A small antibody domain must find purchase here on a sheet of mixed chemistry, where glycines leave the backbone exposed among nonpolar and aromatic side chains, and an acid and a base each call for a partner. The target was a PilZ domain-containing protein from Leptospira, possibly just one domain of it, and the binder was a nanobody. All structures and binding outcomes here were predicted, with no measurements behind them.

Target sequence: MMNSEKKILRSIYYPRKFYIELMDPTGVFIGTPSQLIDNRIKLSVDRKLSSVEGDTIHGGIYGVKSRESCTFVGRIVSRSDAFGHSRLLDHSCVLELETEEFLPPGIRMVEESF

Starting nanobody: QVQLQESGGGLVQPGGSLRLSCAASGFEYFSLFWYWVRQAPEKGLEWVSTIDILGEFKYYADSVKGRFTVSRDNAKNTLYLQMNSLKPEDAAQYYCAKRGFGEDDELTLYRGQGTQVTVSS

Computed backbone of the complex, before any changes:
């Protein structure tokens, strides 16, 4: 089993634990978090929203298995858009948010390192 | 068993008003948001409005701000959209949408069959 296939196997055995909804001026965006800890959220969305670094953004987090959920108000502290070589990722956007309040204890996810 | 049913659509003249309703049943509670979306013929789905679970935060597409008001009555499990100053470009099938847990504990987006709004002189 090769390292490049490790990501696929994880998606089969570890279904997404959380979903994020973001309220952007252009619509509702669905994100997949890679980190939820304290007052920080890191997530990806499959298309570019209009909100930029420094903007306030409202959203919600859903725990799929836990049934836990919360709303949040946060600020975009960084935004990274996919470019050229990312034709495979095409139009991905990665956001880092700082929420006004700490997330509930049950809403926690730590980014895995390779 | 999850159901959403829209009603209140109809034919109005430009500048007229309509109030749409969306009755929900069968949801487990933890949906954070309730949506209005619309679709004109041969066009994609367009987001219109969102209201949060407590009714504290209401969001609108720029094209409807100041003319449309979203509200909810949690005792009746009903979402409303008050549409004032209607324009021909508002003519569409209107749907409410809400997330719930489906089979296999997956968070699923549900919508109803929609209600038609027609604006013509």
């Amino acid at each position: 089993m090769m390292n490049s296939e490790k990501k696929i196997l994880r998606s089969i055995y570890y279904p997404r634990k959380f979903y994020i909804e973001l309220m952007d001026p252009t619509g509702v965006f669905i994100g997949t978090p890679s980190q939820l800890i304290d007052n920080r959220i890191k997530l990806s969305v499959d298309r570019k929203l209009s909100s930029v670094e420094g903007d306030t953004i409202h959203g919600g987090i859903y725990g799929v298995k836990s049934r836990e959920s919360c709303t949040f108000v946060g600020r975009i502290v960084s935004r990274s858009d996919a470019f050229g070589h990312s034709r495979l990722l095409d139009h991905s956007c990665v956001l880092e948010l700082e929420t006004e309040e700490f997330l509930p204890p049950g809403i926690r996810m730590v980014e895995e390192s390779f | 068993q999850v159901q959403l049913q829209e009603s209140g659509g109809g034919l109005v003249q430009p500048g007229g008003s309509l109030r749409l309703s969306c009755a929900a049943s069968g949801f487990e509670y933890f949906s954070l948001f309730w949506y209005w979306v619309r679709q004109a013929p041969e066009k994609g789905l367009e987001w219109v409005s969102t209201i949060d679970i407590l009714g504290e935060f209401k969001y609108y597409a720029d094209s409807v701000k100041g003319r449309f008001t979203v509200s909810r009555d949690n005792a009746k499990n009903t979402l409303y959209l008050q549409m004032n100053s209607l324009k021909p470009e508002d003519a569409a099938q209107y749907y409410c949408a809400k997330r719930g847990f489906g089979e296999d504990d997956e968070l699923t987006l549900y919508r109803g069959q929609g209600t038609q709004v027609t604006v013509s002189s």

Numbering ran sequentially along each chain, following no antibody scheme. In the starting model, CDR1 residues L32 and F33 lay over the target's glycine-rich strand, while F57 and Y59 of CDR2 met target H58. The binder's R99 formed a salt bridge with target E21, and its E28 and D105 both paired with target R67. Each step made swaps in the current lead, the best nanobody so far, beginning with this one.

With F33→H/R99→W in place, the target was predicted to be engaged far worse than by the starting design. Binder F33 had covered target E21, M23, G59, G60 and T71, and R99 had supplied a countercharge for E21 that tryptophan could not. No reliable pose emerged, so either loss may have been responsible.

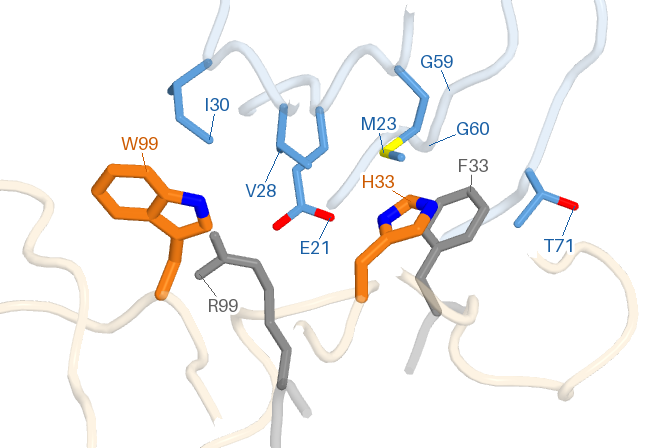
F33→H/R99→W near target E21, M23, G59 and G60, with old side chains gray, new ones orange and target residues blue. Throughout, dashed lines are the polar contacts of just the one model drawn; the text counts only contacts that most of the models share.

In a word, the prediction for F57→Y/D105→R was worse. The variant could not be placed with confidence, but the chemistry suggested a cause. Tyrosine only added a hydroxyl to the ring that had met target H58, whereas arginine put a like charge where an acid had paired with target R67.

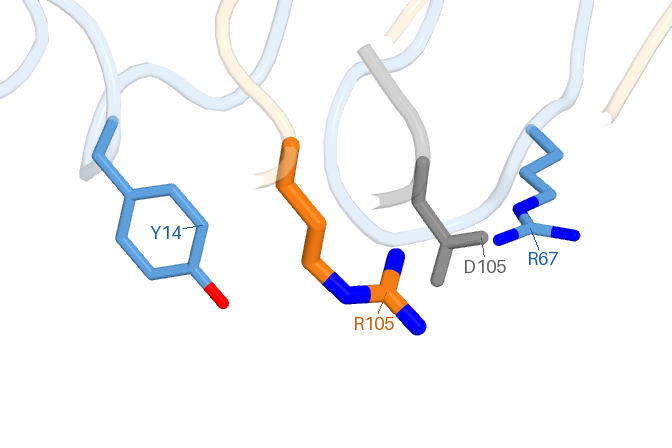
D105→R with target Y14 and R67.

The computed effect of L32→H/F101→L was unfavorable for binding. Histidine kept the backbone hydrogen bond to target Y62 and added a hydrogen bond to S69, but gave up leucine's packing on G60. Binder L101 merely grazed target V64, where phenylalanine had rested on V64 and R67. The pose shifted, and binder L107 left target Y62.

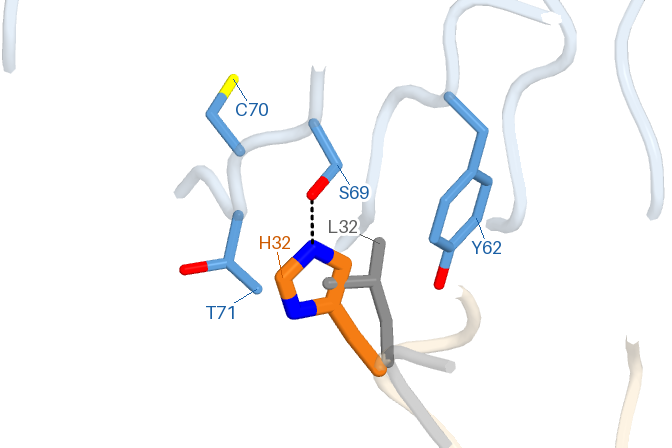
L32→H beside target Y62, S69, C70 and T71, with the old binder laid onto the new pose.

When L32→H/F57→W/R99→Q was made, binding was expected to be far poorer. No dependable complex was found. Glutamine could offer hydrogen bonds but no charge to target E21, a plausible cost, though the swaps at the contacts with target G60 and H58 may also have contributed.

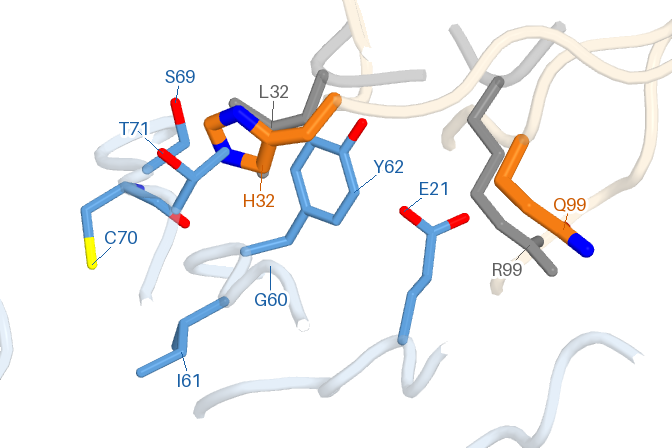
L32→H/R99→Q near target E21, G60 and Y62.

Carrying L32→N/R99→N/F101→Q, the nanobody was predicted to engage the target far worse than the current lead. Neutral amides replaced the leucine over target G60, the arginine paired with target E21 and the ring against target V64 and R67. Surrendering nonpolar surface and charge together probably explained why no clear pose remained.

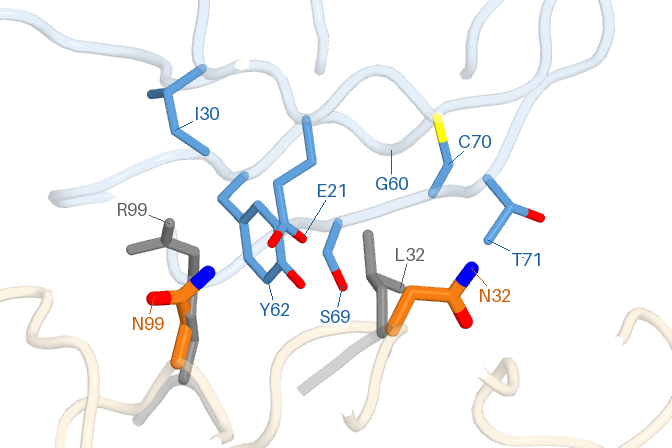
L32→N/R99→N laid onto the earlier pose, near target E21, I30, G60 and Y62.

The predicted verdict on L32→Y/T50→F was far worse. Binder L32 had fitted among target G60, Y62, S69, C70 and T71, and binder T50 had touched target M23. Both replacements were larger and may have crowded the interface, although the model gave no trustworthy placement to confirm it.

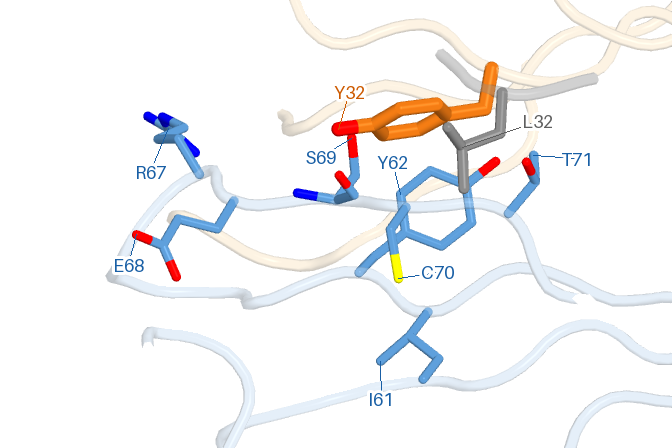
L32→Y laid onto the earlier pose, beside target Y62, S69, C70 and T71.

For S31→W/F33→W, the modelled effect on binding was strongly unfavorable. The serine had only brushed target Y62, while the phenylalanine had lain directly on target G59 and G60. The binding geometry became uncertain, perhaps because two bulky indoles could not fit so close to the sheet.

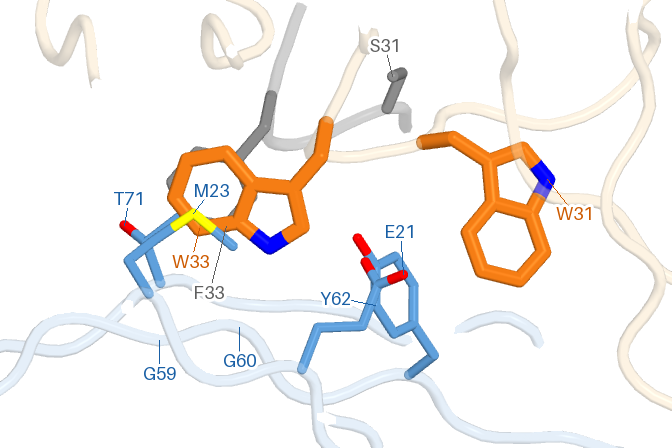
S31→W/F33→W near target M23, G59, G60 and Y62.

Once F101→L/D105→G was introduced, far poorer binding was predicted. Both original residues had met target R67, one by packing and the other through a salt bridge. Shrinking the first and removing the second's side chain may have released that part of CDR3, but no firm pose was available to inspect.

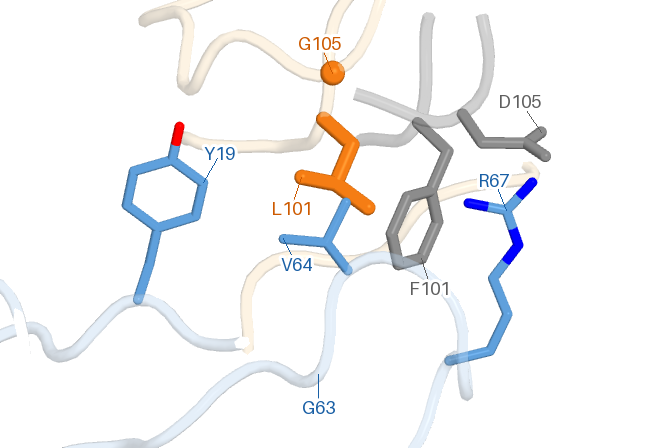
F101→L/D105→G laid onto the earlier pose, with target Y19, V64 and R67.

With F30→Y/F57→L, modelled engagement was worse than for the current lead. Binder F30 had lightly touched target Y62, R67 and S69, whereas tyrosine found no lasting contact. Leucine still packed against target H58. These small differences did not clearly explain the decline.

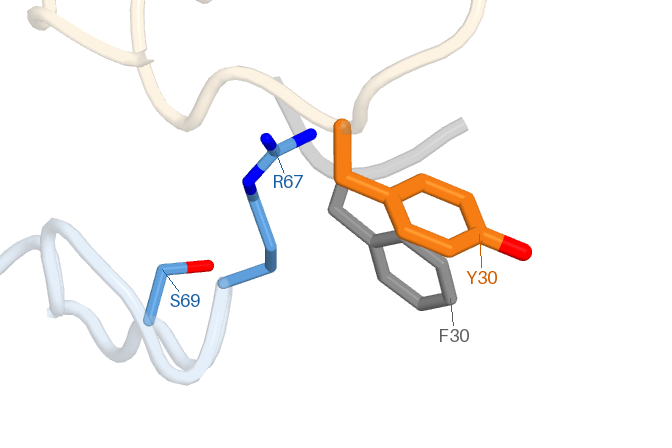
F30→Y with target R67 and S69.

Put briefly, L32→W/Y59→L/D105→W was far worse in prediction. The swaps put a large ring into leucine's place over target G60, removed the hydroxyl bonded to target H58 and eliminated the acid facing target R67. Any of these could have accounted for the lack of a credible complex.

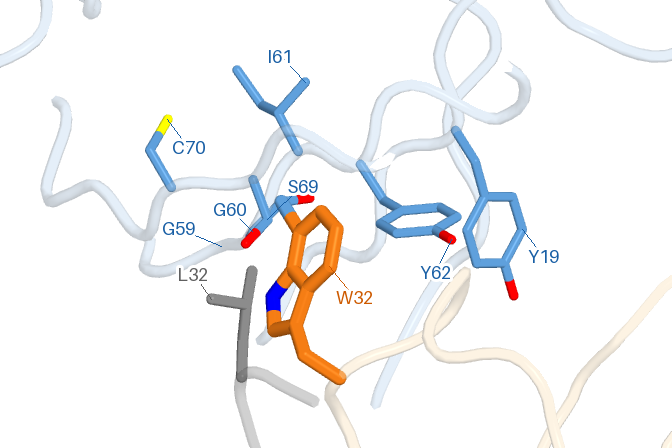
L32→W among target Y19, G60, Y62 and S69.

The effect of E28→P/F30→G/L32→H was computed to be unfavorable. Proline forfeited the salt bridge to target R67, and glycine made only glancing contacts. Histidine hydrogen-bonded to target S69 and the backbone of C70 but again left G60. In the shifted pose, binder Y29 reached target R67 while binder L107 lost target Y62. The added hydrogen bonds apparently did not repay the losses, and the starting design remained the current lead.

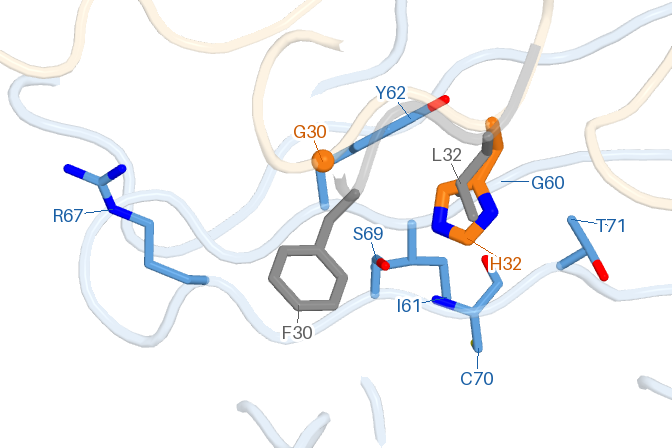
F30→G/L32→H near target G60, Y62, R67, S69 and C70.

When I53→H/F101→L was made, binding was expected to be better. Histidine just reached target T71, where isoleucine had held no steady contact. Leucine retained target V64 and R67 and added Y19, while binder D105 gained target V64 and binder L107 gained target I30. CDR3 may have settled more closely, but F101→L had also appeared in two poorer variants, so it could not take the credit alone. Both swaps were carried forward.

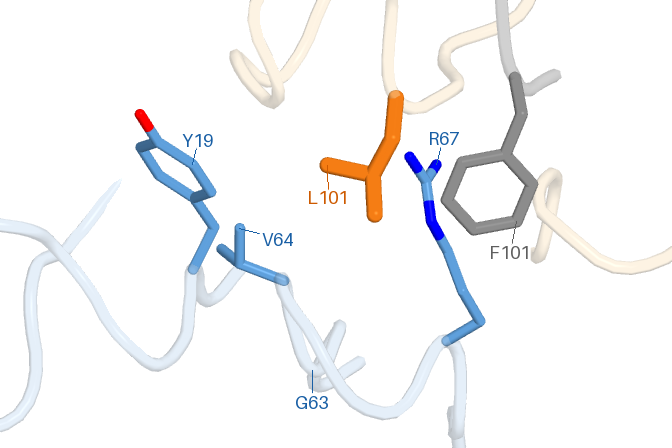
F101→L with target Y19, G63, V64 and R67.

With F33→N/L101→M added, the target was predicted to be engaged far worse than by the new lead. Methionine kept position 101 nonpolar, whereas asparagine could hardly reproduce phenylalanine's broad cover of target M23, G59, G60 and T71. Loss of the ring was the likelier cause, though the pose was too uncertain to tell.

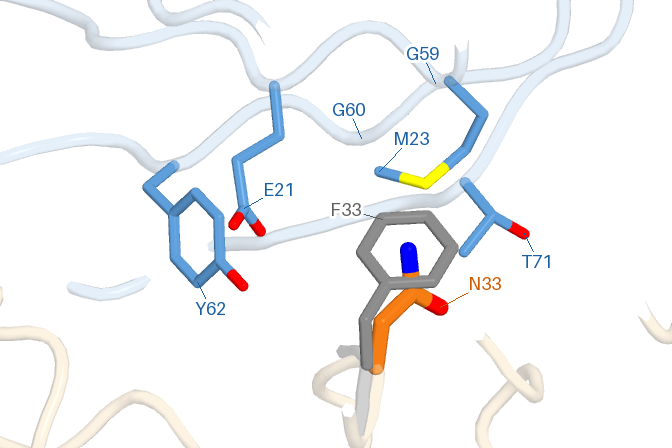
F33→N laid onto the earlier pose, near target M23, G59, G60 and T71.

In a word, the forecast for S31→N/Y59→W/L107→V was better. Position 31 traded a faint touch on target Y62 for one on S69. Tryptophan kept the packing on target M23 and H58 without tyrosine's hydrogen bond, and valine held target Y19 and Y62 but released I30.

Elsewhere, binder Y29, F30 and R99 gained packing on target R67, S69 and Y62, respectively. Binder L32 lost its backbone hydrogen bond to target Y62, and binder F33 and R99 stopped packing on target E21 and I30, respectively. The redistributed packing may have outweighed the lost bonds, and all three swaps entered the current lead.

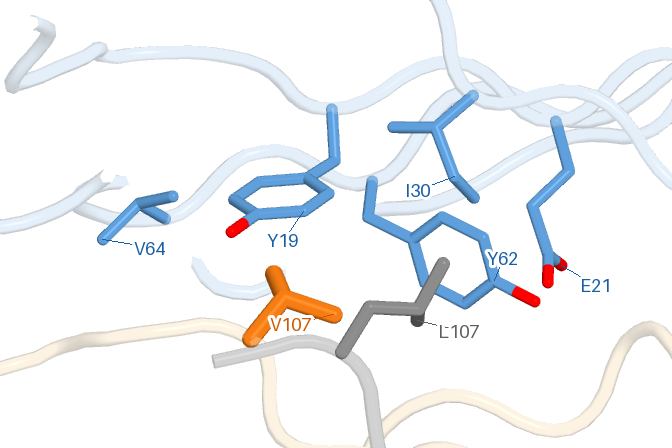
L107→V among target Y19, I30 and Y62.

For E28→T/F57→V, the predicted effect was strongly unfavorable. Binder E28 no longer had a stable partner, nor did threonine find one, and valine still met target H58. Binder F33 regained target E21, but binder Y35 lost target M23 and binder W47 lost target V28. These modest changes left the size of the drop unexplained.

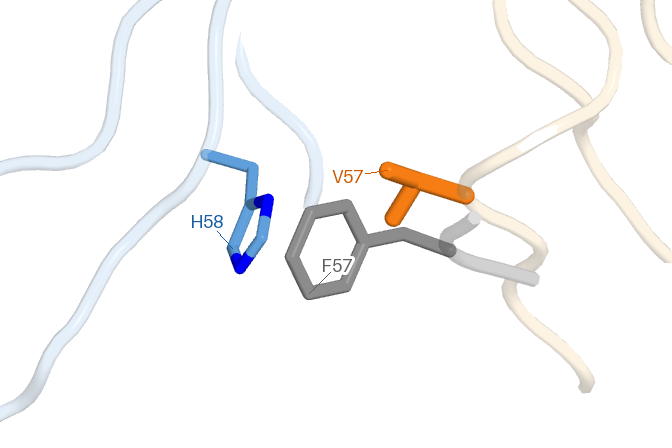
F57→V beside target H58.

Once F57→P/W59→R/T108→A was introduced, binding was expected to be far poorer. The threonine had made no steady contact, but both aromatic residues had rested on target H58, with the tryptophan also covering M23. No convincing pose survived, possibly because proline constrained the backbone and arginine brought charge onto a largely nonpolar patch.

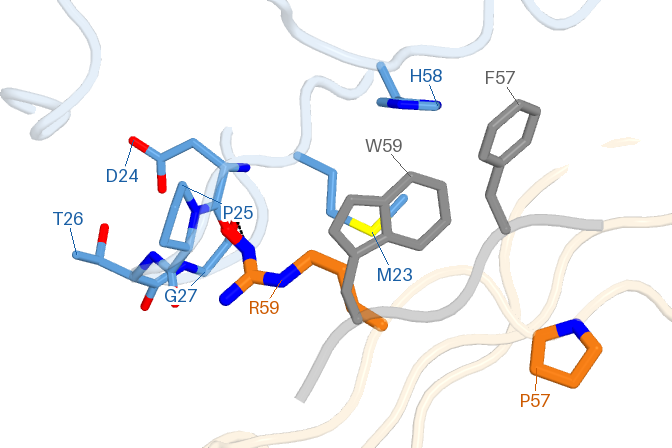
F57→P/W59→R near target M23, D24, P25 and H58.

With L32→H/E106→N in place, computed engagement was far worse than for the current lead. Histidine hydrogen-bonded to target Y62 and S69 but lost packing on G60 and C70. Asparagine exchanged a salt bridge with target K7 for contact with I12 and a hydrogen bond to the backbone of Y13. The nanobody moved, and its F30 left target Y62, R67 and S69, losses that new packing elsewhere seemingly could not offset.

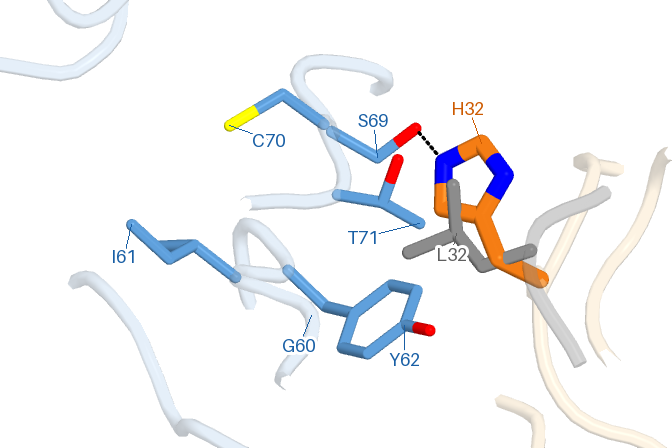
L32→H with target G60, Y62, S69 and T71.

The prediction for L32→H/W59→Y came down to far worse. Histidine retained only target Y62, while tyrosine kept target M23 but left H58 for P25, G27 and the backbone of D24. The displaced binder picked up target L9, S11 and Y14 as its Y29 and F30 lost target R67, suggesting that CDR1 had come unseated.

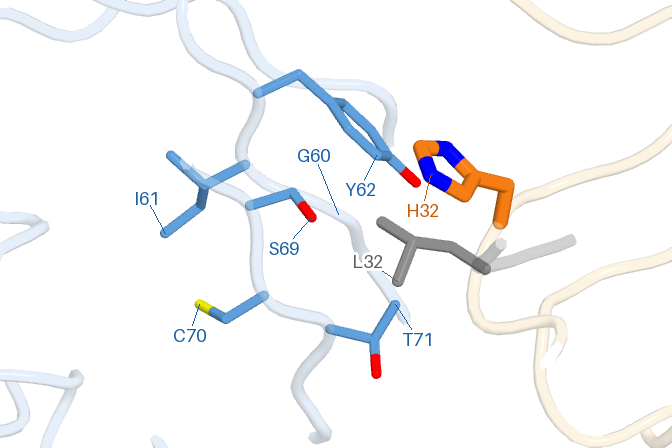
L32→H shown with target G60, Y62, C70 and T71.

The modelled effect of L32→H/D52→S/W59→Y was strongly unfavorable for binding. Binder D52 had lacked a persistent target contact, and replacing it did not rescue the other two swaps, which altered the residues covering target G60, M23 and H58. This variant could not be reliably positioned.

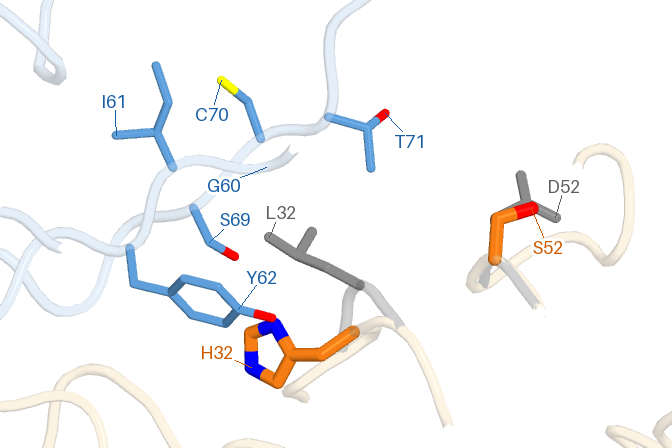
L32→H/D52→S laid onto the earlier pose, near target G60, Y62, S69 and T71.

The best design overall therefore carried S31→N/I53→H/Y59→W/F101→L/L107→V. It was predicted to bind far better than the start, with moderate confidence in its modelled interface.

Final nanobody: QVQLQESGGGLVQPGGSLRLSCAASGFEYFNLFWYWVRQAPEKGLEWVSTIDHLGEFKWYADSVKGRFTVSRDNAKNTLYLQMNSLKPEDAAQYYCAKRGLGEDDEVTLYRGQGTQVTVSS

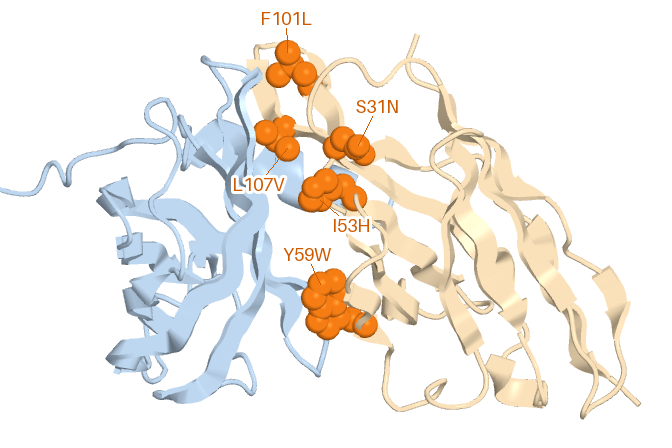
The final complex, with the target pale blue, the binder pale orange and side chains that differ from the start as orange spheres.

Since no swap was tested alone, the target's preferences remained inferences. The predictions favored a compact nonpolar side chain at binder position 32 and a phenyl ring at 33, together covering the target's exposed glycines and T71. They favored aromatics at binder positions 57 and 59 against target H58, with binder Y35, T50 and W59 around target M23 and framework W47 on target T26 to V28. Around this core, binder R99 supplied a positive charge for target E21, and binder D105 and E106 supplied acids for target R67 and K7. The binder's Y29 and F30 added rings against target R67, while moderate aliphatic side chains sufficed at 101 and 107.

The predictions argued against polar or bulkier replacements at binder positions 32 and 33, against removing the charges at 99, 105 and 106, and against replacing F57. Above all, they favored keeping close nonpolar cover on the sheet over trading it for extra hydrogen bonds.